# Side-chain replacements in a minibinder against a Ralstonia DUF159 family protein

Target sequence: MSGDTGVNPVPVDAIYEPCYESGRNVRHKIWIKGQTEFGIAGIWHTWTSPEGGPPRYAFAMLTLNADDHAIFKRMHKPTNPDGSPKEKRGVVMLARDKWDAWLSCRDPEVARIFLSLYPAELMDAEPAPANPKSGQPRTPPPASGDLF

Starting minibinder: QDTLRFPDSRLEFDGRTIKSAYQKGDNIYIIFEDGSTKTFPISEYETDVDVELFIENDEDVSEEEKKRLFKYARIALLIFLYMIYNGNFYFFQ

Co-folded model of the target and the binder:
Amino acid sequence: MSGDTGVNPVPVDAIYEPCYESGRNVRHKIWIKGQTEFGIAGIWHTWTSPEGGPPRYAFAMLTLNADDHAIFKRMHKPTNPDGSPKEKRGVVMLARDKWDAWLSCRDPEVARIFLSLYPAELMDAEPAPANPKSGQPRTPPPASGDLF
Amino acid sequence: QDTLRFPDSRLEFDGRTIKSAYQKGDNIYIIFEDGSTKTFPISEYETDVDVELFIENDEDVSEEEKKRLFKYARIALLIFLYMIYNGNFYFFQ
Repeated sequence: MSGDTGVNPVPVDAIYEPCYESGRNVRHKIWIKGQTEFGIAGIWHTWTSPEGGPPRYAFAMLTLNADDHAIFKRMHKPTNPDGSPKEKRGVVMLARDKWDAWLSCRDPEVARIFLSLYPAELMDAEPAPANPKSGQPRTPPPASGDLF
Repeated sequence: QDTLRFPDSRLEFDGRTIKSAYQKGDNIYIIFEDGSTKTFPISEYETDVDVELFIENDEDVSEEEKKRLFKYARIALLIFLYMIYNGNFYFFQ
């Protein structure tokens, strides 16, 4: 039942999301203008399956409502299967220069700024063909001390 | 009872290293390496922050394992929110 947990940001060069604006799934690449990498805020967990074997990894990305976010609101389907409007969610992105502040934040007002969606006007999105791995950026395991 | 462990993480709250944490009923219990504890009720923490779970190679992870992983992630989120709003925290760099 027990496993190891960590809070280090995941370094990525982009986020990939489905976009249905055209009526079909067109995968989109999403990134921060002028940055070759940024962090996804989240919580790592590692465990060993009940059947045994090597350690497995999961990453719980932090999300927020994105109904008013000019980029994230465009992603995923516009409606739930029952036809009702679908709530849009965005992931919390951390510019490279904010990673240390994320790890040692001491001010609740500063922390609330980090727990917000990155400004859409500082981001880009474009159609991108699917890569051989499905949809998620590769995530390094949260080893002690070596994640950045 | 599910217990989060922090053996390779140097996560501190107000100068004390967190060893583990667990949920019992409506409370979260944080256990420090010095044997002291902090407790907070889940109901006192508003969160419109949620989690989206990514599992590496998830095709052989059972639905029960996925439910447990969501529970872990939400407990960890609550501990993170508690630490942010109630003191100084420090993750080992």

All structures and binding changes described here are computed predictions, not experimental observations.

## Design 1: F91L

Problem: How would you describe the impact of F91L on the starting design's binding?

Solution: Negligible, most likely. The binder's strand residue Phe91 packs against target Val7, Asn8 and Leu103. Leucine loses Asn8 and a backbone hydrogen bond with Leu103 but keeps the nonpolar contacts, which may be enough. The starting design remains the current lead.

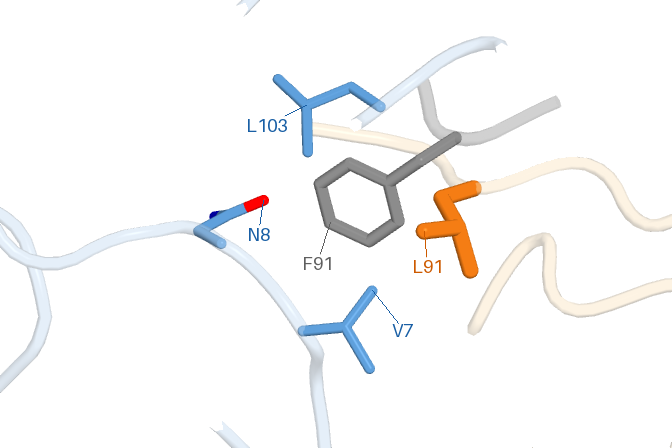
F91L near target Val7, Asn8 and Leu103, with the old side chain gray, the new one orange and target residues blue. In every panel, a dashed line is a polar contact in that particular model; a bond that most other predictions lack is treated as absent in the text.

## Design 2: F92K

Problem: Is binding lost with F92K?

Solution: No, it is predicted to be preserved. Neither phenylalanine nor lysine at this binder loop position holds a steady contact with the target, which probably explains the indifference. Phe92 stays.

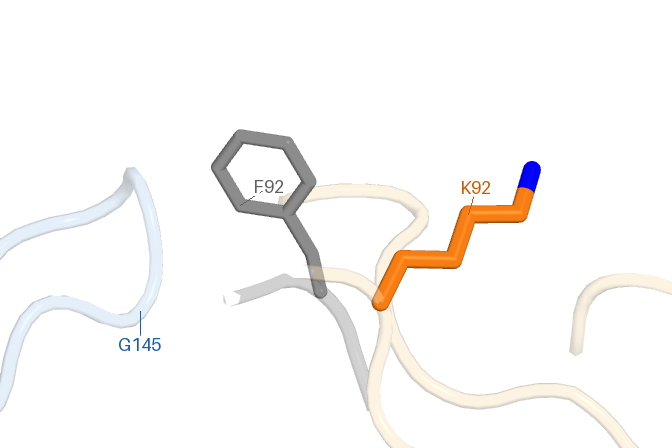
F92K with target Gly145.

## Design 3: D48V

Problem: Does D48V improve complementarity with the target?

Solution: No, predicted binding worsens greatly. The binder's loop residue Asp48 hydrogen-bonds through its backbone to target Arg89, and with valine the complex cannot be modelled reliably. A backbone bond alone does not explain this, though the aspartate's charge may suit the nearby arginine. Asp48 stays.

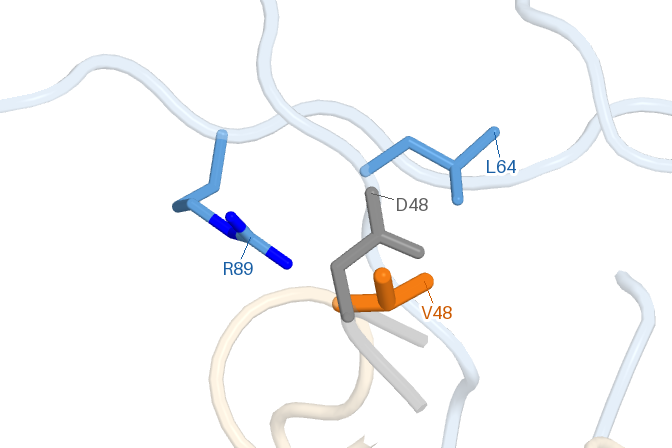
D48V near target Leu64 and Arg89.

## Design 4: D58Y/F89M

Problem: What does D58Y/F89M do to affinity for the target?

Solution: It leaves predicted affinity about unchanged. Binder loop position 58 has no lasting target contact before or after. At strand position 89, methionine trades phenylalanine's packing against target Cys105 for a backbone hydrogen bond with it, perhaps an even exchange. Neither replacement is kept.

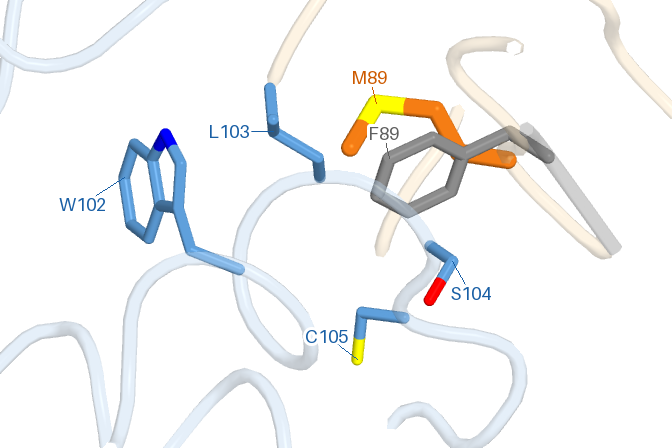
F89M near target Trp102, Leu103, Ser104 and Cys105.

## Design 5: F89Y

Problem: How would you describe the impact of F89Y on binding?

Solution: Positive, in the prediction. Where the binder's Phe89 packs only against target Cys105, tyrosine also lies against Leu103 and Ser104, pairs its backbone with Cys105, and hydrogen-bonds to the backbone of Trp102. Methionine makes the same Cys105 pairing in Design 4 without a gain, so the hydroxyl and the broader ring packing are the likelier causes. This design becomes the current lead.

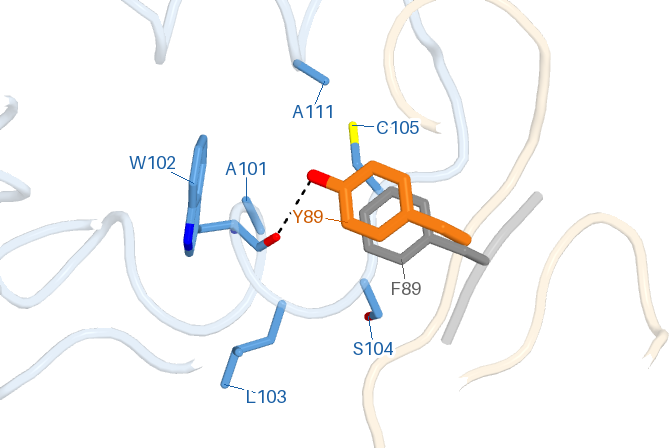
F89Y near target Trp102, Leu103, Ser104, Cys105 and Ala111.

## Design 6: D48F/N88W

Problem: Is binding lost with D48F/N88W?

Solution: Yes, predicted binding declines sharply. In the current lead, binder Asp48 forms a salt bridge with target Arg89, hydrogen-bonds to the backbone of Asn65, and packs against Leu64 and Asn65. Phenylalanine retains only the backbone bond to Arg89. At binder loop position 88, tryptophan touches target Arg106 just as asparagine does. Design 3 makes losing Asp48 the main suspect, although this pair cannot separate the effects. Both replacements are dropped.

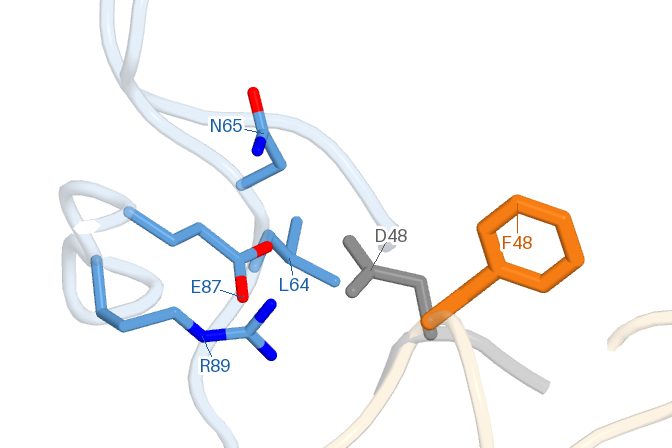
D48F near target Leu64, Asn65, Glu87 and Arg89.

## Design 7: E52L/I84M

Problem: Does E52L/I84M improve complementarity with the target?

Solution: No, modelled binding is essentially unchanged. At binder strand position 52, leucine keeps glutamate's backbone pairing and packing with target Met61 and adds Phe148. In the binder's helix, methionine keeps Ile84's contacts with target Ala111 and Leu115 but loses Arg112. The changes may cancel, or both may be minor. Neither is kept.

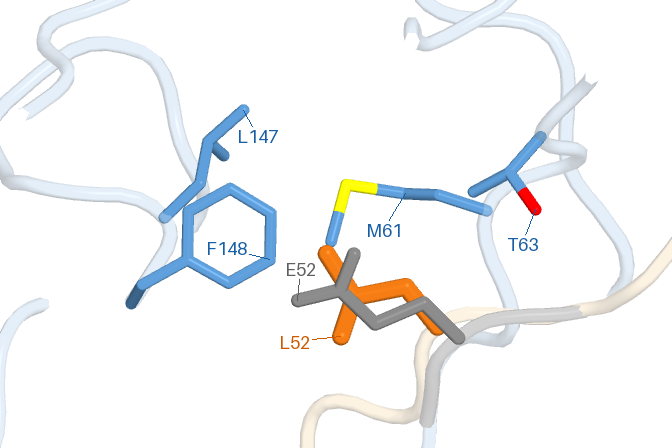
E52L near target Met61, Thr63, Leu147 and Phe148.

## Design 8: Y90E

Problem: What does Y90E do to affinity for the target?

Solution: It leaves computed affinity about where it is. The binder's strand residue Tyr90 packs against target Ser104 and Arg106 and hydrogen-bonds to the arginine. Glutamate keeps Ser104 and forms a salt bridge with Arg106, apparently swapping one interaction for another of similar worth. Tyr90 stays.

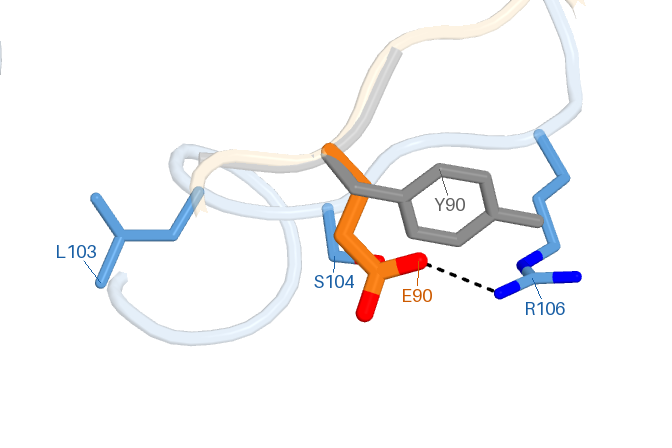
Y90E near target Leu103, Ser104 and Arg106.

## Design 9: I84V/F91N

Problem: How would you describe the impact of I84V/F91N on binding?

Solution: Probably negligible. Valine at binder position 84 still touches target Ala111 and Arg112 but no longer reaches Leu115. Asparagine at 91 keeps the backbone pairing and packing with target Leu103, and exchanges packing against Gly6 and Val7 for a hydrogen bond to Val7's backbone. As with F91L, the ring seems dispensable. The current lead stands.

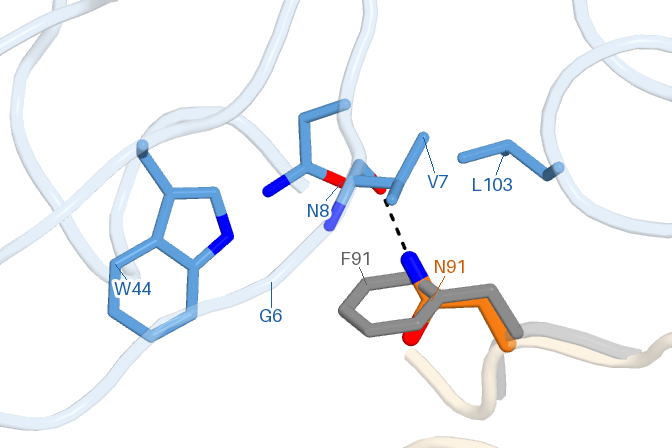
F91N near target Gly6, Val7, Asn8, Trp44 and Leu103.

## Design 10: F80L

Problem: Is binding lost with F80L?

Solution: No, it is predicted to improve. The binder's helix residue Phe80 touches target Val7 and Trp102. Leucine gives up Val7, keeps Trp102 and gains Ile43 and Leu62. A smaller, branched side chain seems to fit this hydrophobic patch better than a flat ring. F80L joins F89Y in the current lead.

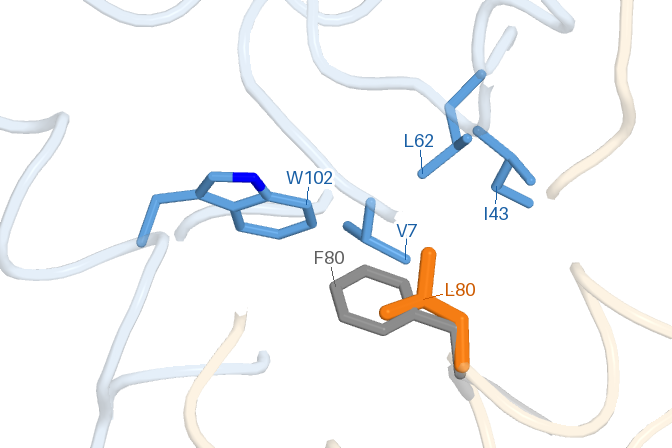
F80L near target Val7, Ile43, Leu62 and Trp102.

## Design 11: L69W/Y90N

Problem: Does L69W/Y90N improve complementarity with the target?

Solution: No, predicted binding stays about level. The binder's helix residue Leu69 packs against target His45, Trp47 and Ala58. Tryptophan loses His45 and adds Met1 and Arg56, while binder Val61 and Glu65 lose their contacts with target Trp47. Asparagine at 90 merely grazes target Leu103 and Ser104, where tyrosine packs against Ser104. The extra bulk at 69 appears to redistribute contacts without improving the fit. Neither replacement is kept.

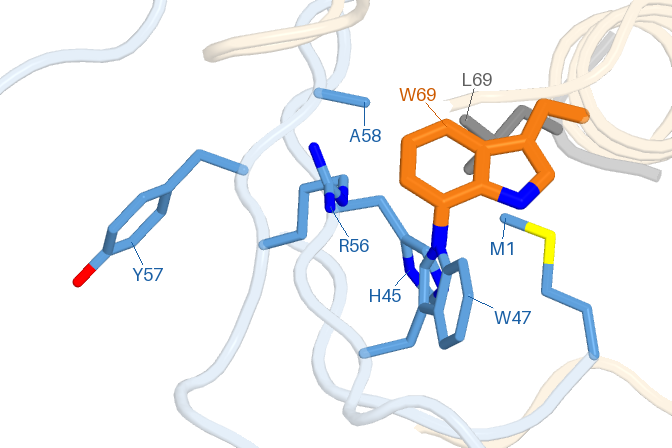
L69W near target Met1, His45, Trp47, Arg56 and Ala58.

## Design 12: V51L/A73L

Problem: What does V51L/A73L do to affinity for the target?

Solution: It raises predicted affinity. On the binder's strand, Val51 touches target Ala60, and leucine extends to Leu62 as well. On its helix, Ala73 scarcely reaches target Ile43 and Ala60, whereas leucine packs against both. The longer side chains plausibly fill spare room over the target's hydrophobic strands, though neither can be credited alone. Both enter the current lead.

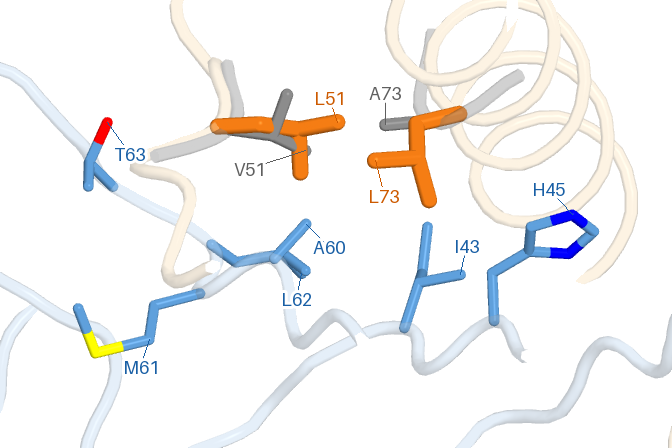
V51L/A73L near target Ile43, His45, Ala60 and Leu62.

## Design 13: Y90E/F91L

Problem: How would you describe the impact of Y90E/F91L on binding?

Solution: Negligible, by the prediction. Binder Glu90 keeps tyrosine's contact with target Ser104 and adds a salt bridge with Arg106. Binder Leu91 keeps phenylalanine's contacts with target Val7 and Leu103 and adds Trp102, while binder Tyr89 stops packing against Leu103. The additions bring no net gain, matching the earlier results for each replacement alone. The current lead stands.

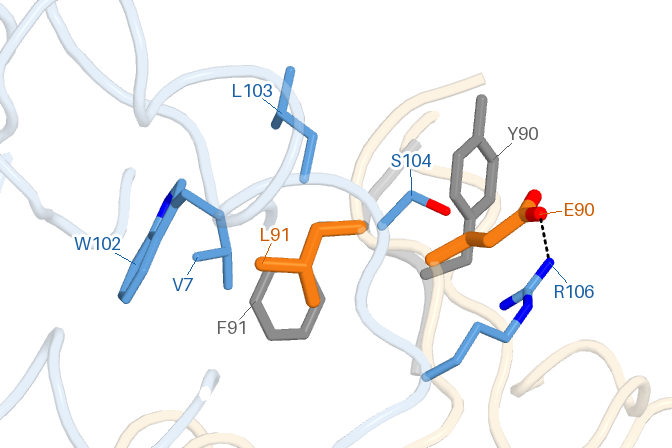
Y90E/F91L near target Val7, Trp102, Leu103, Ser104 and Arg106.

## Design 14: L77I

Problem: Is binding lost with L77I?

Solution: Yes, modelled binding declines steeply. The binder's helix residue Leu77 packs against target Ile43, and isoleucine touches both Ile43 and Leu62. However, binder Leu51, Val61 and Leu69 lose contact with target Leu62, Trp47 and His45, respectively. Isoleucine branches close to the backbone and suits helices less well, so it may disturb the surrounding packing, though the contacts hardly explain so large a drop. Leu77 stays.

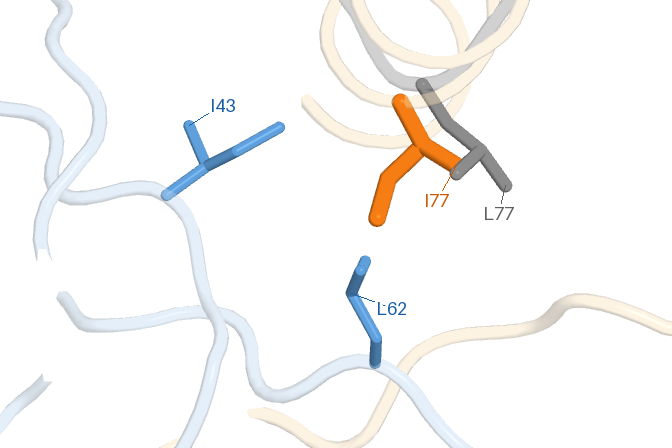
L77I near target Ile43 and Leu62.

## Design 15: D48L

Problem: Does D48L improve complementarity with the target?

Solution: No, predicted binding worsens. Leucine at binder position 48 keeps the backbone bond to target Arg89 but loses aspartate's salt bridge, its hydrogen bond to Asn65, and its packing against Leu64 and Asn65. Removing the like charge near target Glu87 evidently does not compensate. Together with the valine and phenylalanine results, this suggests that the carboxylate matters. Asp48 stays.

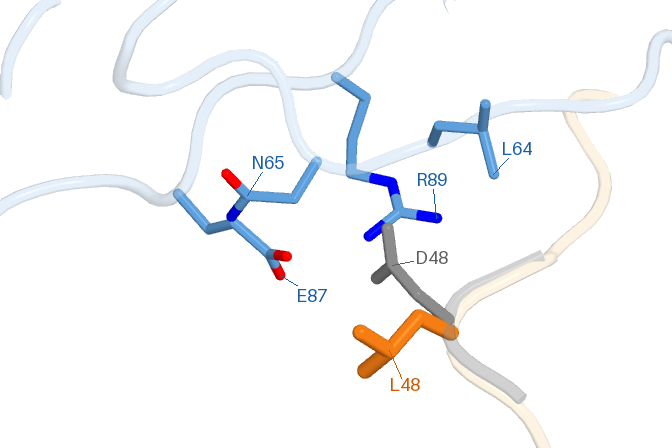
D48L near target Leu64, Asn65, Glu87 and Arg89.

## Design 16: Y90E

Problem: What does Y90E do to the current lead's affinity?

Solution: It leaves predicted affinity about the same. Binder Tyr90 now packs only against target Ser104, and glutamate keeps that contact while adding a salt bridge with Arg106. The bridge again brings no gain, perhaps because water competes for the charges. Tyr90 stays.

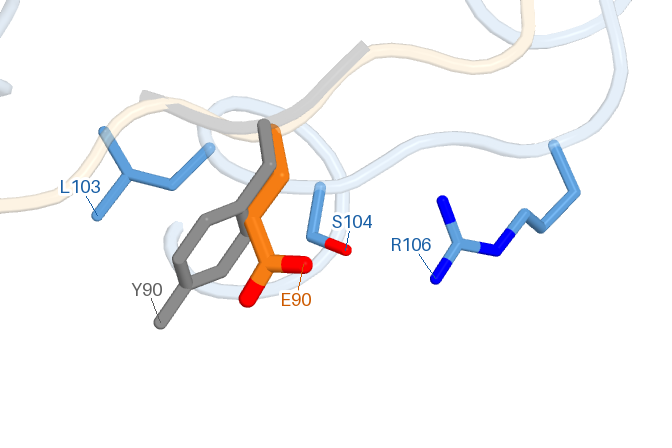
Y90E near target Leu103, Ser104 and Arg106.

## What the predictions favor

The best design is Design 12, which carries V51L/A73L/F80L/F89Y. Its interface is modelled with confidence, and it is predicted to bind far better than the starting design.

Final sequence: QDTLRFPDSRLEFDGRTIKSAYQKGDNIYIIFEDGSTKTFPISEYETDVDLELFIENDEDVSEEEKKRLFKYLRIALLILLYMIYNGNYYFFQ

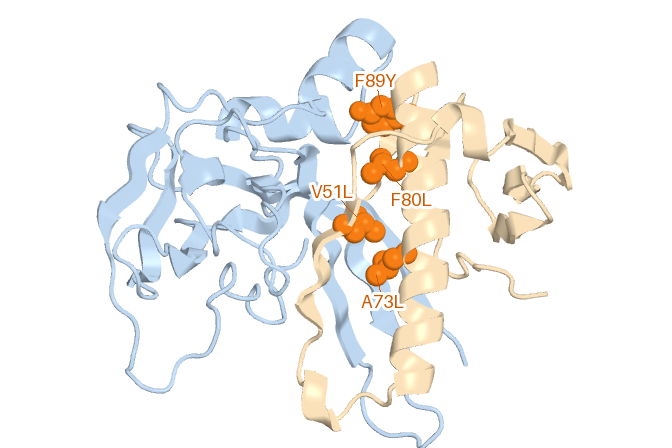
The whole final complex, with the target pale blue, the binder pale orange and side chains that differ from the start as orange spheres.

The predictions favor a binder that pairs backbones with the target in two places: binder Asp50, Glu52, Phe54 and Glu56 along target Tyr57 to Thr63, and binder Asn88, Tyr89 and Phe91 along target Leu103 to Cys105. The hydrophobic surface formed by target Ile43, Ala60, Leu62 and Trp102 is best covered by leucines at binder positions 51, 73, 77 and 80, with 51 and 73 tested only together.

Two polar anchors are also favored: aspartate at binder position 48, facing target Arg89 and Asn65, and tyrosine at 89, bonding to the backbone of target Trp102. Binder positions 90 to 92 tolerate varied side chains, and a salt bridge to target Arg106 offers no predicted advantage. The replacements to avoid are hydrophobic residues at binder position 48 and isoleucine at 77.